The target, a YCII-related domain-containing protein from Actinoplanes (possibly one domain of it): MYLMISTYRAPLEQVDEARTAHLAFVDELQRAGVLVSAGRQDPPVGGILLLDVESEARAHELLADDPYVRQGLADYAATGWLPTRGVLADWKSPTA

The starting antibody Fv: VH: QVQLVQSGAEVKKPGSSVKVSCKASGYKIANYQTHWVRQAPGQGLEWIGWILLFKGRTEYNEKFKGKATITADESTNTAYMELSSLRSEDTAVYYCARLFGVGLTSYWGQGTLVTVSS VL: DIQMTQSPSTLSASVGDRVTITCRSSQSLLYNGGNYFLEWYQQKPGKAPKLLIYKASNLGSGVPARFSGSGSGTEFTLTISSLQPDDFATYYCFQFLNNRATFGQGTKVEVK

Predicted complex (target, then binder):
Amino acid sequence: MYLMISTYRAPLEQVDEARTAHLAFVDELQRAGVLVSAGRQDPPVGGILLLDVESEARAHELLADDPYVRQGLADYAATGWLPTRGVLADWKSPTA
Amino acid sequence: QVQLVQSGAEVKKPGSSVKVSCKASGYKIANYQTHWVRQAPGQGLEWIGWILLFKGRTEYNEKFKGKATITADESTNTAYMELSSLRSEDTAVYYCARLFGVGLTSYWGQGTLVTVSS
Amino acid sequence: DIQMTQSPSTLSASVGDRVTITCRSSQSLLYNGGNYFLEWYQQKPGKAPKLLIYKASNLGSGVPARFSGSGSGTEFTLTISSLQPDDFATYYCFQFLNNRATFGQGTKVEVK
């Protein structure tokens, strides 16, 4: 499981011009059962996506198609994560 | 620039099989669901199933389990659907699609007519 | 599986008419935070379907503003506010909840 934290590289107003397309991309990940959770940081300096993928390389490959990344509006950093407590401790991939 | 191009029309005898191809361009087919949908002459759309290759996962409409087999090949960027034990009722146009996502639209192949007649 | 029932099956209309098509699902299509994975597609003879509406009420890319979607729970509508010649086609609702998809049976909108 990979925690993908983005940092906005443009003013929020400019990032928000691409938000509709970005959320459509996130919806596609969700339909595929790849997205465990997603949200915007508070304060809104970036976003957070928790992806059920096998590697950091896969996470970046998928997120290369994010409109925020394609337009240079955000960059993602990856952290591998194994949930051991809380509601996500029992998370099961739809394909696992 | 996203495009799906399907293999050409097929005429088959009852009891045989057919394999329809769907080549994607403008994106990596392995990273997105590819759906298959059929439409018999004069009839509505009927969802068959999907594949997500990088997860090694397929899902099927219960009606098509044991009938349809959906596969994909990352090296050729191509999805496939094979139908077995063809009957005249399997005569239809078969579409591949990448459904709603980035671009705020869906992408469909041109359709492949499969005709099953004796 | 979730069943999708459209009404009417066929609709005769004239250019300029307001057209309303209804889709009912066998169970709620509610998805997290009040979103519905319900879509509307337009199909003309010999052509692949075209996305009109996503998430019940949002216009797809390049879709004219005369199209609108509404509804919640198990009942959804597609409305064409002033029918144009290009709008004579068959319309399908579509759901994708729980990794399995269903189309409605279709509604043919034809010249009166």

The site was a largely helical surface covering parts of Thr20 to Ala32 and Arg58 to Pro67, bordered by loops around Val34, Asp52 and Pro94. It mixed charged side chains with hydrophobic patches. Antibody residues are marked HC for the heavy chain or LC for the light chain, and unmarked residues belong to the target. Numbering is sequential along each chain.

Each step modified the working design, the best one so far, and was compared with it. All structures and outcomes here are model predictions, with no experimental testing behind them.

The first step combined HC Arg57Leu and HC Phe100Pro, and predicted binding was greatly reduced. HC Arg57, in CDR-H2, had rested against Thr95, while HC Phe100, in CDR-H3, had covered Ala24 and Arg31. The variant could not be placed reliably on the target, so its new contacts were unknown, and this step alone could not separate the edits.

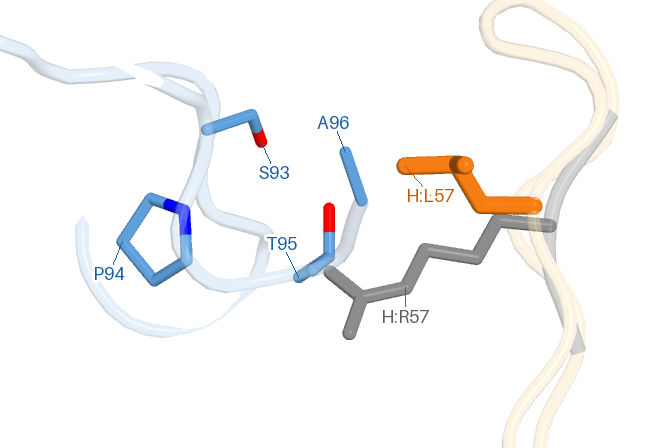
HC Arg57Leu near Pro94 and Thr95, with the old side chain gray, the new one orange and target residues blue. Throughout, dashed lines are the polar contacts of just the one model drawn; the text goes by what most predictions agree on, which may be fewer bonds.

HC Lys55Arg together with LC Phe96His was predicted to destabilize the complex severely. The CDR-H2 lysine had formed a salt bridge with Asp52 and a hydrogen bond to its backbone, and the CDR-L3 phenylalanine had lain against Arg31. Arginine keeps the charge but changes the geometry, while histidine is smaller and more polar than phenylalanine. Either might have mattered, and no dependable pose emerged.

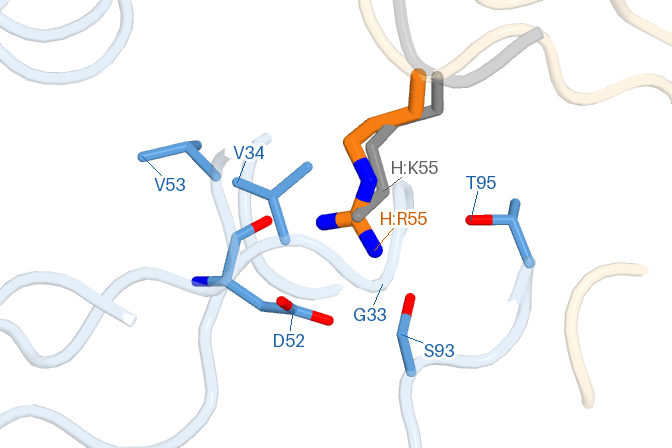
HC Lys55Arg, laid onto the earlier design's pose, near Val34, Asp52 and Val53.

HC Phe100Pro by itself was far inferior by the score, again with an uncertain placement. Proline removes the ring that covered Ala24 and Arg31, and it also constrains the backbone, which may have distorted CDR-H3. This edit could account for the first step, leaving the effect of HC Arg57Leu open.

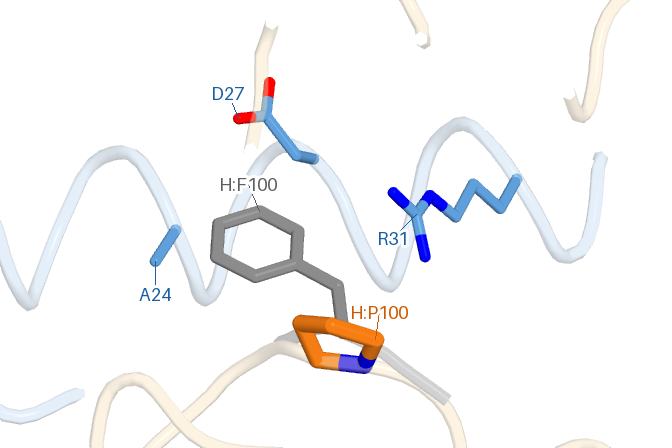
HC Phe100Pro beside Ala24, Asp27 and Arg31.

With HC Tyr32Gly and HC Leu52Ala, the antibody was predicted to bind far more weakly. The CDR-H1 tyrosine had leaned on Glu28 and Asp65 and hydrogen-bonded to the latter, whereas the CDR-H2 leucine had only grazed Ala32 and Val34. Losing the tyrosine seems the likelier cause, but both edits removed bulk and the resulting pose was unreliable.

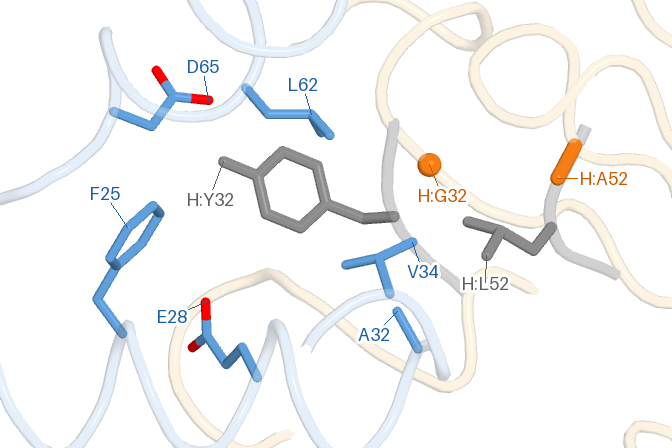
HC Tyr32Gly and HC Leu52Ala, with Glu28, Ala32, Val34 and Asp65.

HC Lys28His, in CDR-H1, reduced predicted binding. The lysine had lain along Glu61 and formed a salt bridge with it, but the shorter, mostly neutral histidine hardly reached that residue. A new backbone hydrogen bond between HC Phe100 and Arg31 apparently did not make up for the lost charge pair.

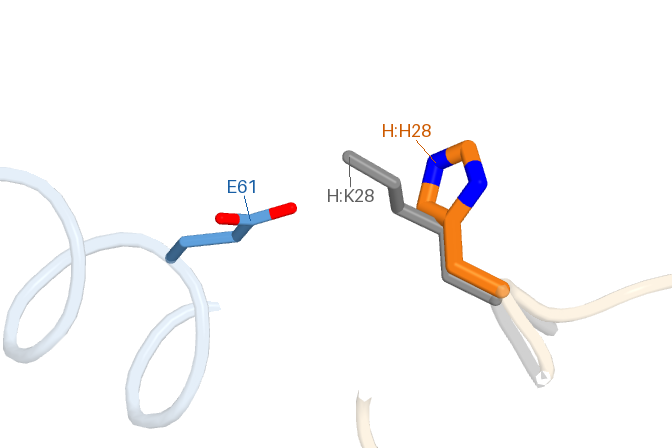
HC Lys28His opposite Glu61.

The next step, HC Leu99Tyr, was predicted to destabilize the complex greatly. This CDR-H3 leucine had made only glancing contact with Glu28 and Arg31, so the old contacts explain little, and the variant had no trustworthy pose. Perhaps the larger ring did not fit at the base of the loop.

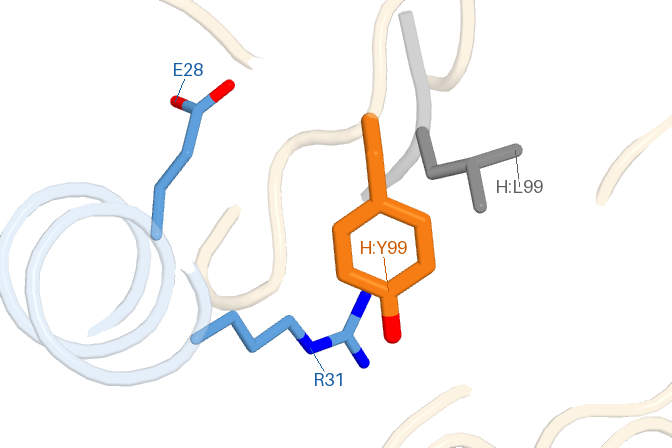
HC Leu99Tyr, laid onto the earlier design's pose, near Glu28 and Arg31.

HC Leu104Val, also in CDR-H3, proved far inferior by the score. The leucine had sat against Thr20, and with valine the binding arrangement became uncertain. Valine is still hydrophobic, but it is shorter and branches closer to the backbone, so reach or loop shape may have mattered more than chemical class.

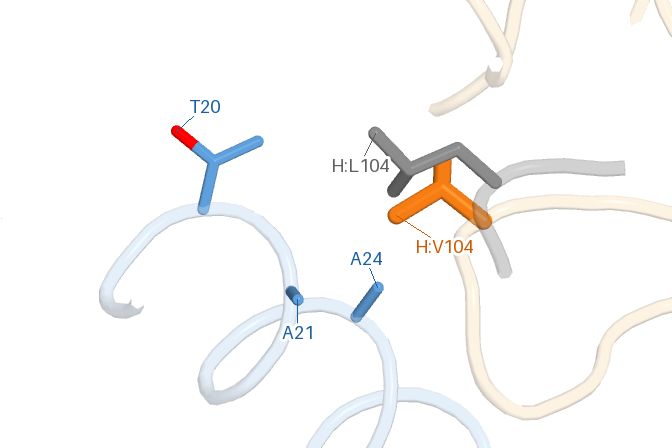
HC Leu104Val facing Thr20, Ala21 and Ala24.

Predicted binding fell steeply with HC Gly101Phe. The CDR-H3 glycine had just brushed Ala24, Phe25 and Glu28, and the variant yielded no convincing pose. Sparse contact need not mean spare room: a glycine may let a loop lie close to a helix, where a ring would collide.

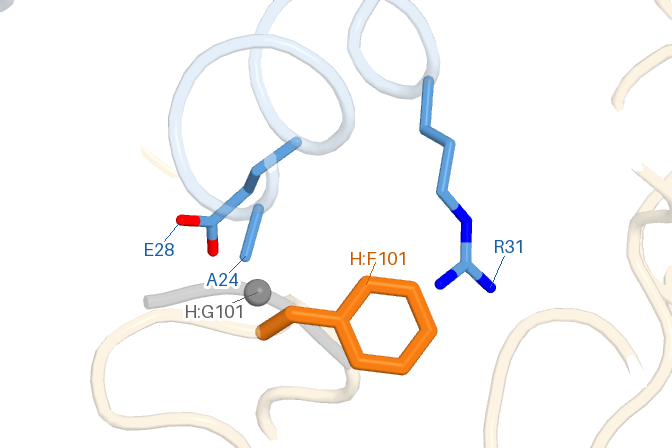
HC Gly101Phe beside Ala24, Glu28 and Arg31.

Pairing HC Gln33Leu with HC Phe100Pro gave an antibody predicted to bind much more weakly. The CDR-H1 glutamine had touched Ala32, and the phenylalanine had covered Ala24 and Arg31, but the new contacts could not be established. Because the proline had been so damaging alone, this said little about the leucine.

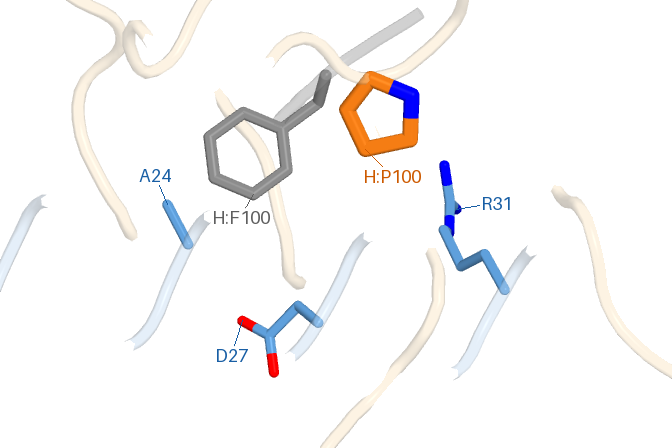
HC Phe100Pro with Ala24, Asp27 and Arg31.

HC Phe54Leu plus HC Leu104Lys was predicted to destabilize the complex substantially. The CDR-H2 phenylalanine had nestled among Val34, Val53, Arg58 and Leu62, a mostly hydrophobic patch that leucine would probably fill less well. The other edit put a charge where a hydrocarbon had met Thr20. No reliable pose formed, and neither edit could be singled out.

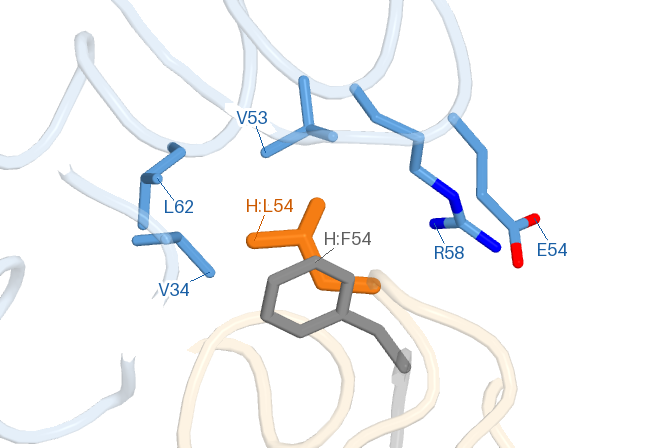
HC Phe54Leu among Val34, Val53, Arg58 and Leu62.

HC Tyr32Asp with HC Leu104Ser was much inferior by the score. Aspartate brought a negative charge to the position that had contacted Glu28 and Asp65, inviting repulsion, while serine offered little surface for Thr20. Both explanations are plausible, though the placement was too uncertain to support either.

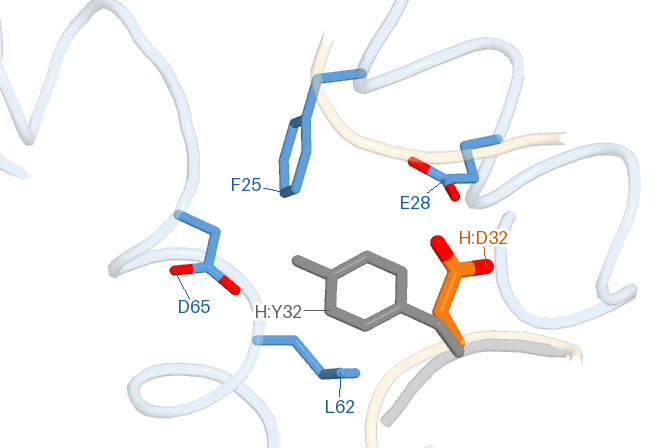
HC Tyr32Asp, laid onto the earlier design's pose, near Phe25, Glu28, Leu62 and Asp65.

LC Asn99Phe, in CDR-L3, was predicted to stabilize the complex. The asparagine had scarcely reached Arg31 and Pro94, whereas the phenylalanine settled against both and against Gly33. A flat ring suits the surfaces of arginine, glycine and proline, and it probably filled unused space. Elsewhere, HC Asn31 gained a hydrogen bond to Glu61, and LC Phe37 came to rest on Gln30. This variant became the working design.

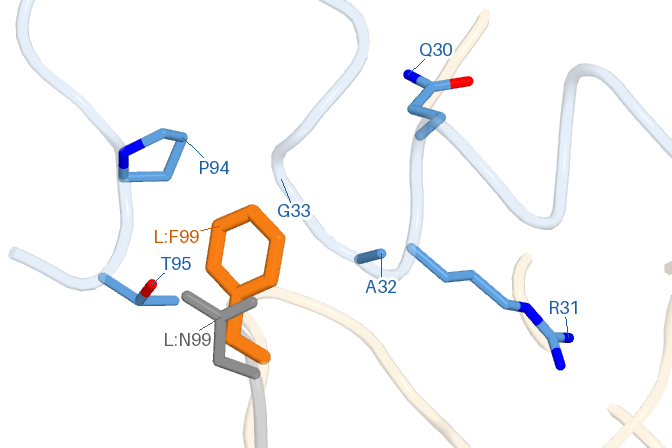
LC Asn99Phe with Arg31, Gly33 and Pro94.

On that background, HC Leu104Glu and LC Glu39Asn sharply reduced predicted binding. One edit placed an acid where leucine had met Thr20, and the other removed the CDR-L1 charge that had paired with Arg31. With no credible pose and both changes made together, their shares of the loss remained unknown.

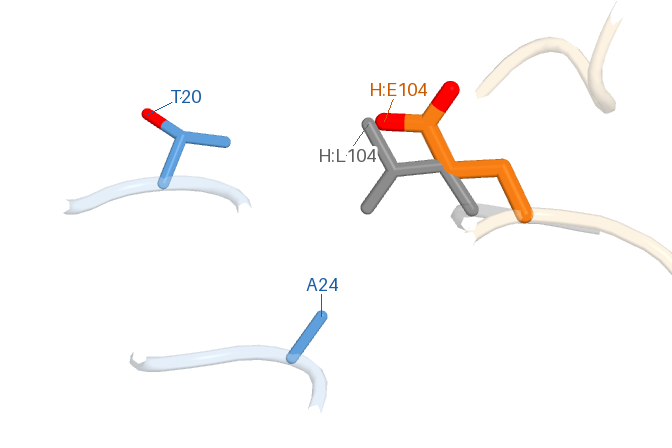
HC Leu104Glu near Thr20 and Ala24.

With HC Phe100Leu, the antibody was predicted to bind more weakly. Leucine kept the contact with Arg31 but lost the one with Ala24. The loss was milder than with proline, suggesting that an ordinary hydrophobic side chain preserved the loop, while the full ring was needed to span both residues.

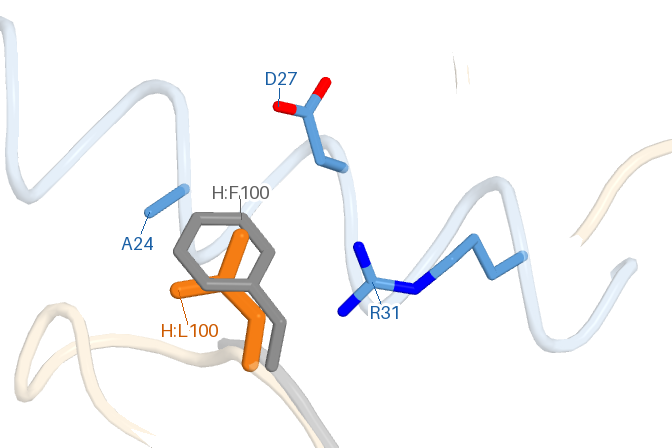
HC Phe100Leu beside Ala24, Asp27 and Arg31.

HC Gln33Leu combined with LC Phe37Tyr improved predicted binding. The leucine stayed against Ala32, a natural nonpolar partner, but gave up the hydrogen bond that glutamine made to the Arg31 backbone in the working design. In CDR-L1, the tyrosine kept its predecessor's contact with Arg31 but not with Gln30. HC Arg57 gained a hydrogen bond to the Ala32 backbone. These trades do not clearly explain the gain, and neither edit can take sole credit. Both were carried into the working design.

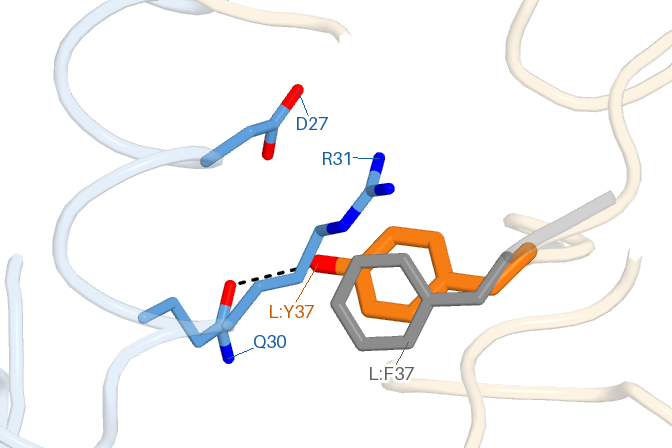
LC Phe37Tyr near Asp27, Gln30 and Arg31.

HC Gly101Ala with HC Leu104Lys was far inferior by the score. Alanine skimmed Ala24 and Glu28 as glycine had, and lysine still lay against Thr20. HC Arg57 lost its hydrogen bond to Ala32, but HC Lys55 now met Val34, HC Phe100 met Asp27, and HC Glu74 formed a salt bridge with Arg58. The contacts do not account for so large a drop. Loop strain or a partly buried charge might, but the edits were not separated.

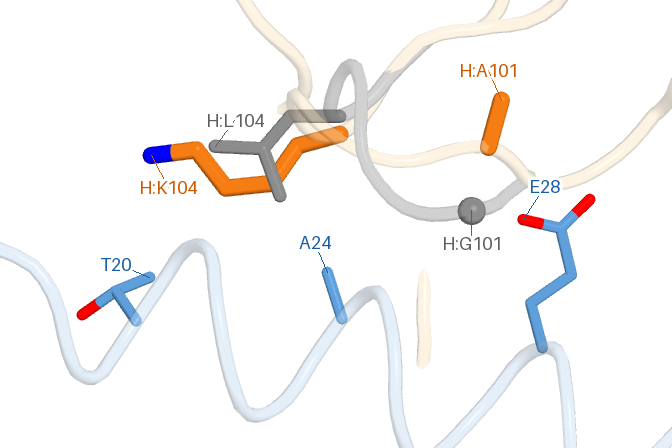
HC Leu104Lys and HC Gly101Ala with Thr20, Ala24 and Glu28.

The best design overall carried LC Asn99Phe, HC Gln33Leu and LC Phe37Tyr. It was far superior to the start by the score, and its interface was predicted with confidence.

Its sequence: VH: QVQLVQSGAEVKKPGSSVKVSCKASGYKIANYLTHWVRQAPGQGLEWIGWILLFKGRTEYNEKFKGKATITADESTNTAYMELSSLRSEDTAVYYCARLFGVGLTSYWGQGTLVTVSS VL: DIQMTQSPSTLSASVGDRVTITCRSSQSLLYNGGNYYLEWYQQKPGKAPKLLIYKASNLGSGVPARFSGSGSGTEFTLTISSLQPDDFATYYCFQFLNFRATFGQGTKVEVK

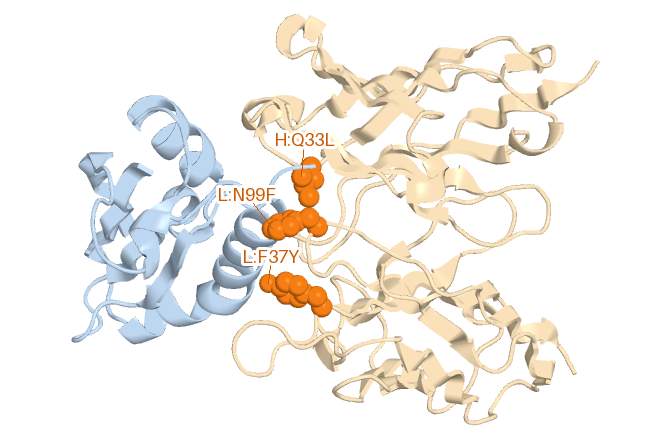
The whole final complex, with the target pale blue, the antibody pale orange and the side chains that differ from the start as orange spheres.

For this target, the predictions favor aromatic side chains around Arg31, supplied by LC Tyr37, LC Phe96 and LC Phe99, with LC Glu39 answering its charge. The ring at LC 99, which also reached Gly33 and Pro94, was the one gain traced to a single edit. Leucine at HC 33, against Ala32, was favored in combination with LC Tyr37.

In CDR-H3, the predictions favor phenylalanine at HC 100 over Ala24 and leucine at HC 104 against Thr20, with HC Leu99 and HC Gly101 left alone. They also favor a long, positive side chain at HC 28 for Glu61. The best model retained HC Phe54 on the Val34 and Leu62 patch, HC Tyr32 bonded to Asp65, and HC Lys55 paired with Asp52, although these were only changed alongside other positions. The salt bridges from HC Arg98 to Glu28 and from LC Lys55 to Asp27 persisted but were never probed.

The predictions argue against proline or leucine at HC 100, rings at HC 99 or HC 101, valine at HC 104 and histidine at HC 28. Less directly, they discourage polar or charged residues at HC 104 and the removal of the ring at HC 32.